Scientist: The starting design is a 76-residue minibinder: SLTEKQRELIKEFIRLEFVFLSLLFNFDPDKFRKNFGKILEKQDDTLEYIDENYGDDPEFQEEFEKMWEEMEKEFQ

Its target is a Methanothrix death-on-curing family toxin, from a type II toxin-antitoxin system: MDKVHAMAFDLKKGIIIIIHEDLIRRGGEVSGIRDEGTIDYILDKINGADDVFEKAAWALYMSRLHPFYDGNKRTAFVLAAMILRIYRYWIGKQDEEEIHQLLHKISNSDHECDVEDIKRWLKKKSRRWWATVQRTLYDYS

A model of the two together, with the target as the first chain:
């Protein structure tokens, strides 16, 4: 079993806020928290999830809840990417346009958004850095 | 077998990952704010480079896994 998966990771609210502040500073936009209770809600969901893709799905879902005045999609993306990396997953550049389209759909209140669907997409598109060749031949043939 | 340059690339990336994990698990707001962005950028650049050049190379991937396992024991 991967030692990282055995470690308890407790995401701190300060991590989310600092990611947002860094992204806004680079873009020259207005920084600020619109709804801090929304950040607390997402933290509870992420820290309460047992599955890495569920954690990352809740991070992407944050863009829909709109906790900040600006930069919600970018903050959600960076947070999800960070979570995946803790567990040695990543989404390749060839899927970048698709994840931007997904984030646009997630953030749009006119569309239905189910965390389970986001989780399913993440499972399908995420790669684990080192085990793919041997595991793929063994697991799916 | 892998070249010395390839082995150095793998070591650098794995060390970067452990610095990243330390930053998150031993959270200090000032250290995180100072280092997070550059670490994430370096991770992205290195993953993209490895995927583009060695993503289909089973020898590289196998050695990467071996080195990860060895280095992970050292970061206990």
């Amino acid at each position: 079993m991967d030692k990282v998966h055995a470690m308890a990771f407790d995401l701190k609210k300060g991590i989310i806020i600092i990611i947002h502040e860094d992204l806004i500073r680079r873009g020259g936009e207005v920084s600020g928290i619109r709804d801090e209770g929304t950040i607390d809600y997402i933290l509870d969901k992420i820290n309460g999830a047992d599955d890495v893709f569920e954690k990352a799905a809740w991070a992407l879902y944050m863009s829909r809840l709109h906790p900040f005045y600006d930069g919600n999609k970018r903050t959600a993306f960076v947070l999800a990417a960070m979570i995946l990396r803790i567990y040695r997953y990543w989404i390749g550049k060839q899927d970048e346009e698709e994840i931007h389209q997904l984030l646009h759909k997630i953030s749009n209140s006119d569309h239905e958004c189910d965390v389970e669907d986001i989780k399913r997409w993440l499972k399908k598109k995420s790669r684990r850095w080192w085990a793919t060749v041997q595991r793929t031949l063994y697991d799916y043939s | 077998s892998l070249t010395e340059k390839q082995r150095e690339l793998i070591k650098e990336f794995i060390r970067l990952e452990f610095v990243f994990l330390s930053l998150l698990f031993n959270f200090d707001p000032d250290k995180f704010r100072k280092n997070f962005g550059k670490i994430l950028e370096k991770q992205d650049d290195t993953l993209e480079y490895i995927d583009e050049n060695y993503g289909d190379d089973p020898e590289f991937q196998e050695e990467f896994e071996k080195m990860w396992e060895e280095m992970e024991k050292e970061f206990q």

How does the binder sit?

Colleague: Its first two helices lay phenylalanines and leucines over a hydrophobic surface that includes target Phe9, Ile15, Ile18, Ile19, Met82 and Ile86. Helix 2 also engages target Arg85, while helix 3 rests against target Trp130. All structures and shifts in binding here are predictions, not measurements.

Scientist: What happens with Phe13→Tyr, Phe32→Ala and Gln61→Lys in the binder?

Colleague: The variant scores far below the start and is dropped. In helix 2, Phe32 covers target Ile15, Ile18 and Ile19, whereas alanine only grazes Ile18. Binder positions 13 and 17 also lose target Trp129, although Lys61 gains a hydrogen bond to its backbone. Lost hydrophobic contact probably outweighs that gain.

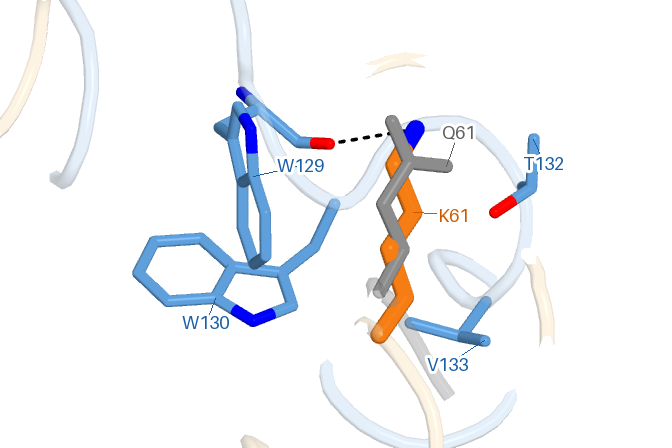
Gln61→Lys near target Trp129 and Trp130, with the old side chain gray, the new one orange and target residues blue. Here and below, any dashes link polar atoms that lie close in one sampled model; some don't hold up in repeat predictions, and the text doesn't count them.

Scientist: And Phe25→Val, Asp51→Arg and Glu72→Val?

Colleague: Predicted affinity falls, so the start remains the current lead. Phe25 in helix 1 lies against target Met7 and Phe9, but valine hardly reaches Met7. Arg51 gives up a salt bridge to target Arg127. Either loss could outweigh removing Glu72's negative charge from beside target Asp2.

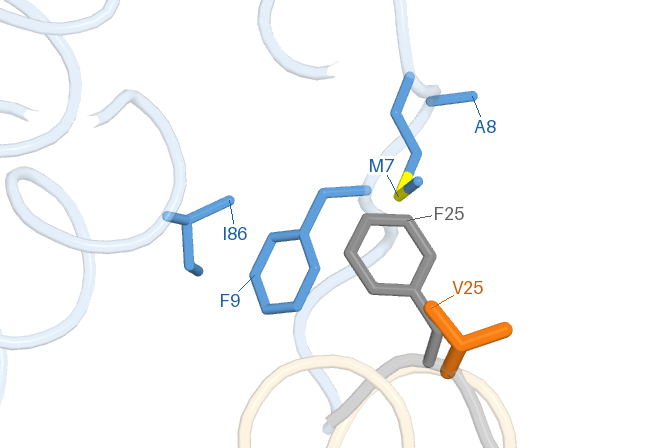
Phe25→Val with target Met7, Ala8, Phe9 and Ile86.

Scientist: What about Leu40→Phe alone?

Colleague: It is predicted to bind more tightly and becomes the current lead. Leucine's main contact is a backbone hydrogen bond to target Arg85. The ring reaches from helix 2 to target Val78, Ala81, Met82 and Arg85, apparently filling a largely nonpolar hollow.

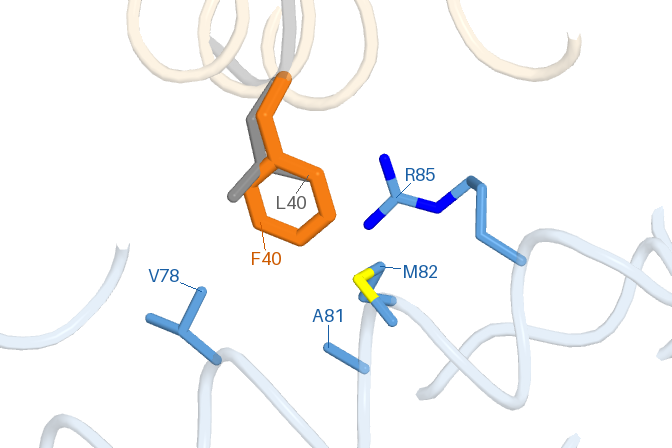
Leu40→Phe with target Val78, Ala81, Met82 and Arg85.

Scientist: How do Phe27→Trp, Asp51→Gln and Glu72→Val fare?

Colleague: Together they are predicted to be neutral, and are not kept. In the loop, Trp27 retains target Lys12, Gly14 and Ile15 but loses Ile18. Gln51 stays against target Trp90 without the salt bridge to Arg127, while Val72 removes a likely repulsion. These effects may be small or may cancel.

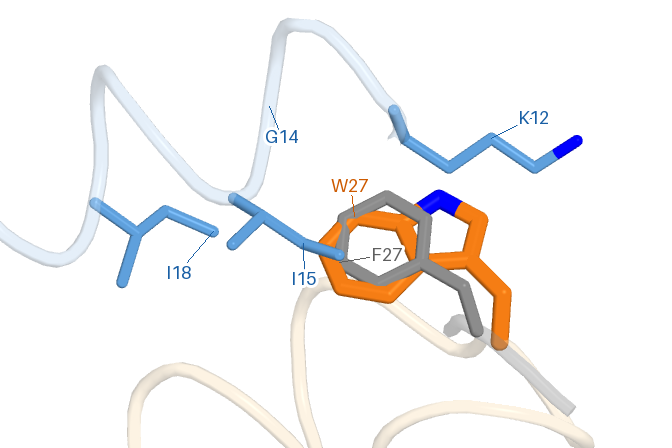
Phe27→Trp beside target Lys12, Gly14, Ile15 and Ile18.

Scientist: What of Phe25→Gly, Ile50→Tyr and Gln61→Leu?

Colleague: That combination scores below the current lead. Glycine has no side chain to replace Phe25's contacts with target Val4, Phe9 and Ile86, and it tends to destabilize helices. Tyr50 and Leu61 both settle against target Trp130, seemingly without making up the difference.

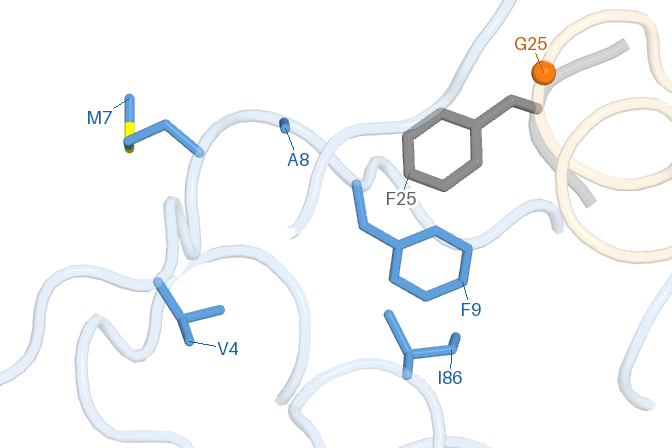
Phe25→Gly with target Val4, Met7, Phe9 and Ile86.

Scientist: Suppose the changes are Glu17→Tyr, Phe40→Ile and Glu41→Asp?

Colleague: Predicted affinity holds steady, and the lead stands. From helix 1, Tyr17 adds contacts with target Val4, Ile86 and Arg88, plus a hydrogen bond to the Ile86 backbone. Ile40, however, loses target Val78, Ala81 and Met82. Asp41 preserves a salt bridge to target Arg26, so a gain at 17 may be masking a loss at 40.

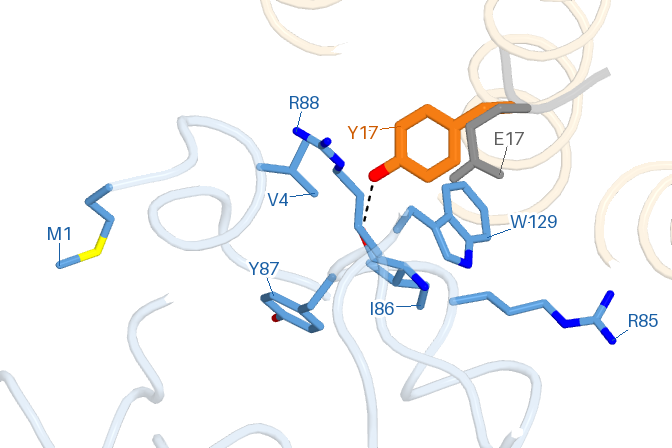
Glu17→Tyr among target Val4, Ile86, Arg88 and Trp129.

Scientist: And Phe64→His, Trp68→Tyr and Glu69→Lys, all in helix 3?

Colleague: They are predicted to be beneficial, and all carry forward. The smaller rings both lose target Trp129, and Lys69 has no stable target contact, so the local contacts don't explain it. The benefit may be indirect: binder Glu17 gains a salt bridge to target Arg88, and binder Glu48 engages target Trp90 and the Lys93 backbone.

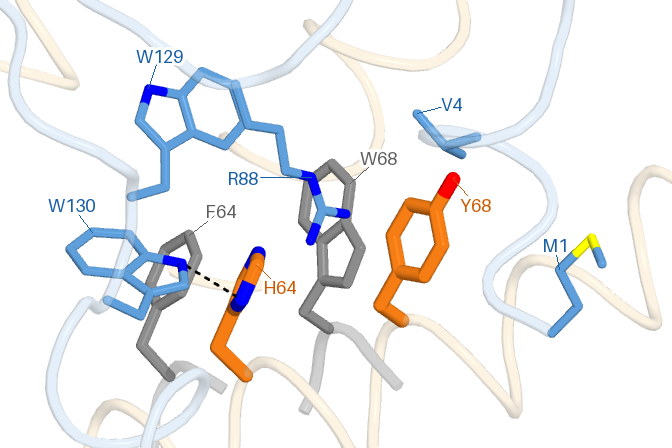
Trp68→Tyr and Phe64→His near target Arg88, Trp129 and Trp130.

Scientist: What does Phe36→Leu do?

Colleague: This variant is predicted to bind more weakly and is set aside. Phe36 in helix 2 spans target Ile19 and Met82, while leucine reaches only Ile19. Being hydrophobic seems insufficient here without the ring's reach.

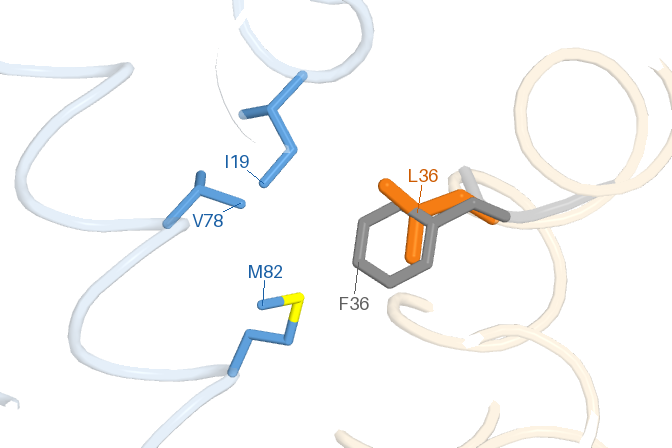
Phe36→Leu with target Ile19, Val78 and Met82.

Scientist: And Val19→Lys?

Colleague: It is predicted to be harmless, though it isn't adopted. Neither side chain makes lasting contact with the target from this helix 1 position, which probably explains why a charge is tolerated.

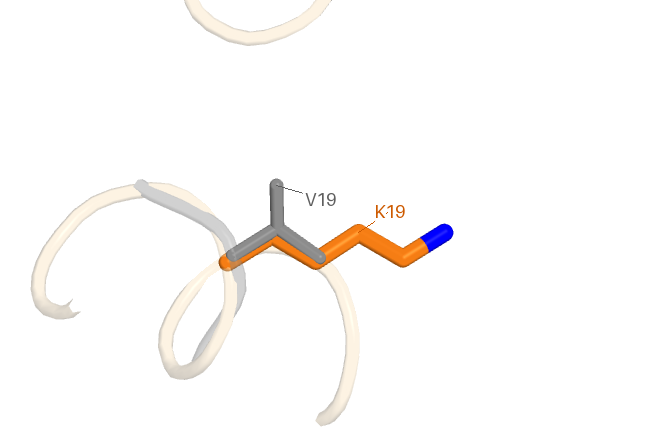
Val19→Lys, with no target residue close enough to draw.

Scientist: How about Leu21→Val, Arg33→Pro and Leu47→Ala?

Colleague: Predicted affinity falls sharply, so none is kept. Val21 loses target Ile86 and only brushes Val4. Pro33 gives up target Ile18 and the salt bridge to target Glu21, and may distort helix 2. Leu47 nestles against target Arg85, Trp90 and Trp129, whereas alanine just skims Trp90. The damage can't be assigned to one change.

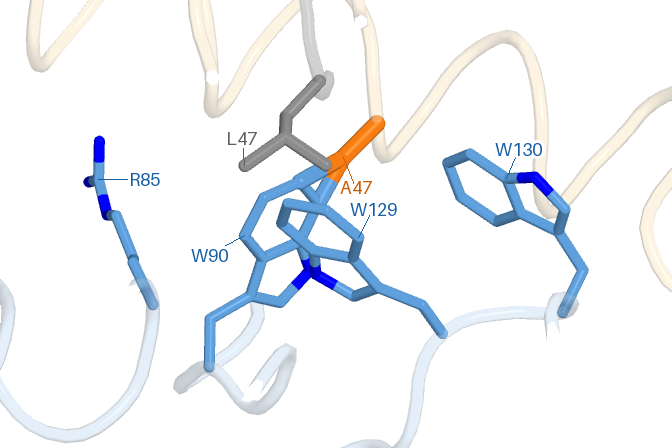
Leu47→Ala with target Arg85, Trp90, Trp129 and Trp130.

Scientist: What comes of Glu17→Gln, Gln61→Val and His64→Phe?

Colleague: The variant scores level with the current lead, which stays. Gln17 trades the salt bridge with target Arg88 for a hydrogen bond to the Arg85 backbone. Val61 still meets target Trp130, and Phe64 regains target Trp129, but binder Glu48 loses target Trp90 and Lys93. It looks like an even exchange.

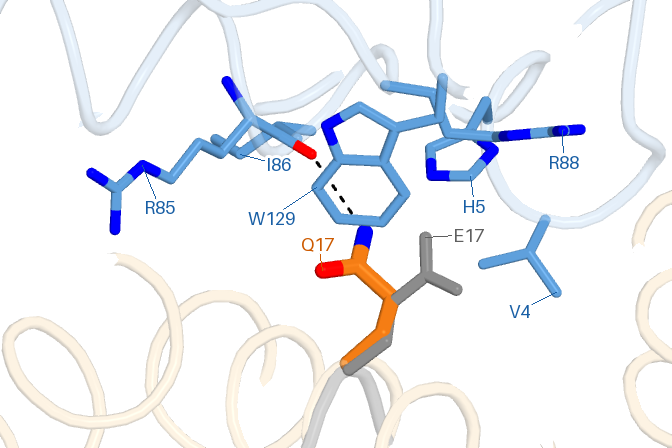
Glu17→Gln near target Arg85, Ile86, Arg88 and Trp129.

Scientist: And Arg33→Tyr, Asp51→Glu and Glu62→Gln?

Colleague: These are predicted to be neutral and aren't carried forward. Tyr33 keeps target Ile18, replacing the salt bridge to target Glu21 with a hydrogen bond to target Arg25, so that bridge seems dispensable. Glu51 preserves aspartate's contacts, and position 62 stays off the interface.

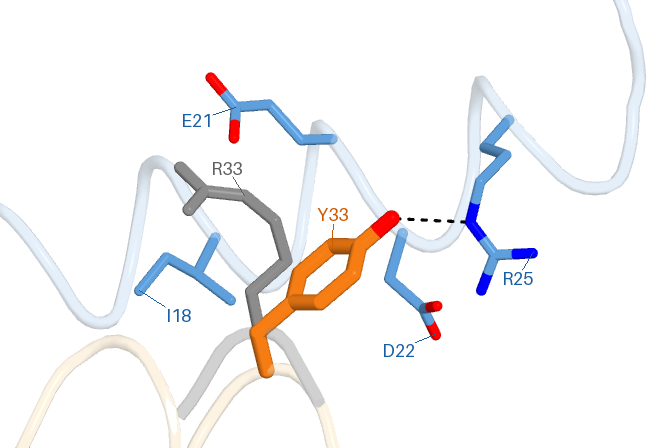
Arg33→Tyr beside target Ile18, Glu21, Asp22 and Arg25.

Scientist: What about Glu17→Tyr, Leu24→Val and Asp44→Gln?

Colleague: Predicted affinity rises, making this the current lead. Tyr17 gives up the salt bridge but lies against target Ile86, Arg88 and Trp129 and hydrogen-bonds to the Ile86 backbone. Val24 keeps target Met82 while losing Phe9 and Ile86, and Gln44 holds target Arg85 by a hydrogen bond instead of a salt bridge. Tyrosine, now alongside Phe40, is a plausible source of the gain, but no variant isolates it.

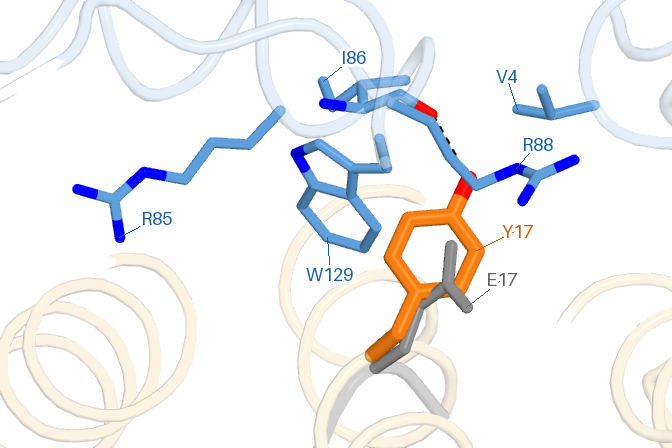
Glu17→Tyr with target Arg85, Ile86, Arg88 and Trp129.

Scientist: How do Tyr17→Gln, Phe20→Leu and Asp45→Glu compare?

Colleague: They score about the same, leaving the lead in place. Gln17 loses some of the ring's packing but hydrogen-bonds to the backbone of target Arg85 and Ile86. Leu20 in helix 1 loses target Met82 and Ile86, and position 45 has no firm target contact either way. The extra hydrogen bonding may compensate, as may binder Val24 reaching target Ile15.

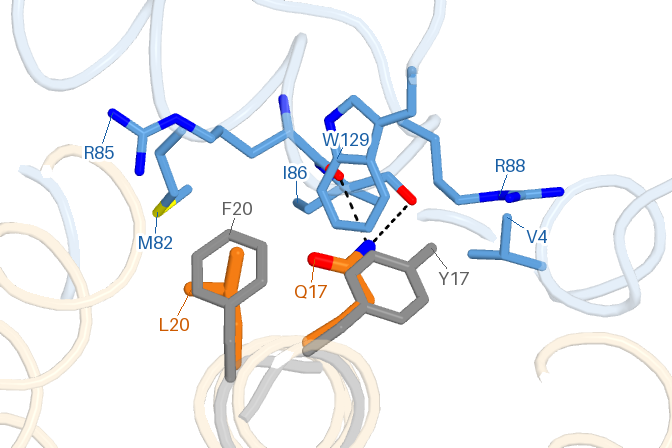
Tyr17→Gln and Phe20→Leu near target Met82, Arg85, Ile86 and Trp129.

Scientist: And Phe32→Met?

Colleague: Predicted affinity is essentially unchanged, and phenylalanine stays. Methionine loses target Ile19 but still covers Ile15 and Ile18, suggesting that a long, flexible hydrophobic side chain can stand in for this ring.

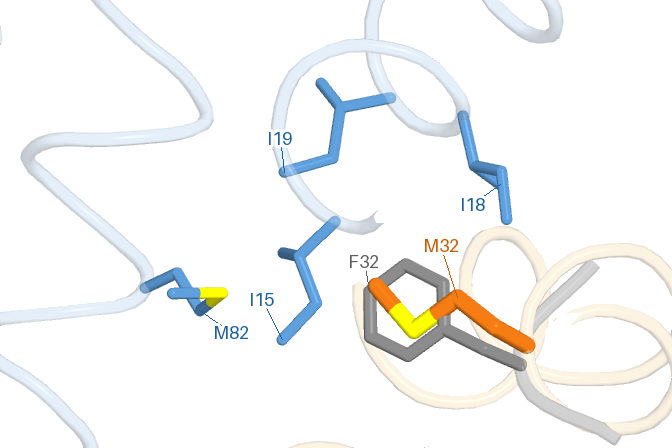
Phe32→Met with target Ile15, Ile18, Ile19 and Met82.

Scientist: What does Leu47→Gln do?

Colleague: The change is predicted to be harmless, but isn't retained. Glutamine loses target Trp130 yet still lies against Trp90 and Trp129. Amides can stack on aromatic rings, so reach may matter more here than strict hydrophobicity.

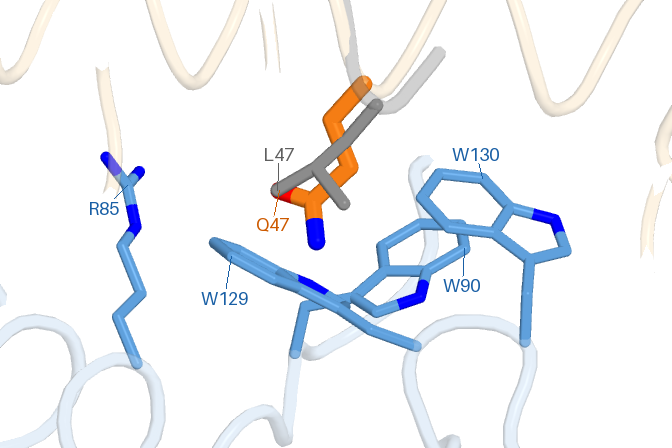
Leu47→Gln beside target Arg85, Trp90, Trp129 and Trp130.

Scientist: Which design comes out best overall?

Colleague: The one carrying Glu17→Tyr, Leu24→Val, Leu40→Phe, Asp44→Gln, Phe64→His, Trp68→Tyr and Glu69→Lys. It scores far above the start, with a confidently predicted interface: SLTEKQRELIKEFIRLYFVFLSLVFNFDPDKFRKNFGKIFEKQQDTLEYIDENYGDDPEFQEEHEKMYKEMEKEFQ

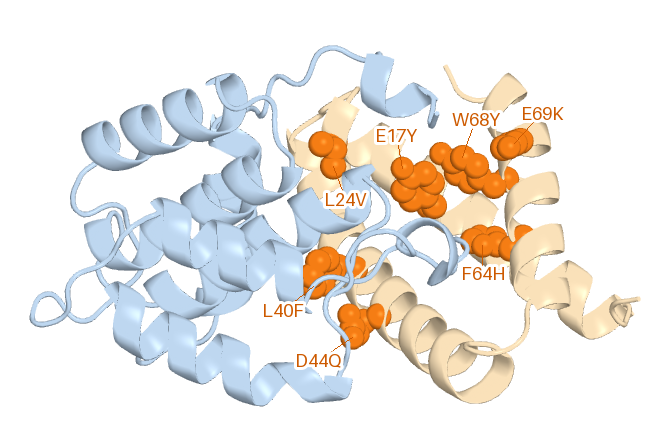
The final complex, with the target pale blue, the binder pale orange and side chains that differ from the start as orange spheres.

Scientist: So what does this target want from a binder?

Colleague: The predictions favor broad hydrophobic coverage from helices 1 and 2. The clearest evidence is for phenylalanine at binder positions 36 and 40, over target Ile19, Val78, Ala81 and Met82, since each scores above leucine in a single change. Position 32 accepts phenylalanine or methionine against the target's isoleucines, and 47 accepts leucine or glutamine against its tryptophans.

Less certainly, because the changes come in groups, they favor Phe25 over target Met7 and Phe9, and a residue at 17, such as tyrosine, that hydrogen-bonds to the target backbone around Ile86. His64, Tyr68 and Lys69 are favored as a set. The salt bridges from binder positions 33, 44 and 51 appear replaceable by uncharged side chains that maintain contact.

What to avoid is mainly lost reach: variants with valine or glycine at 25, alanine at 32, or alanine at 47 together with Val21 and a helical Pro33 are all predicted to bind more weakly.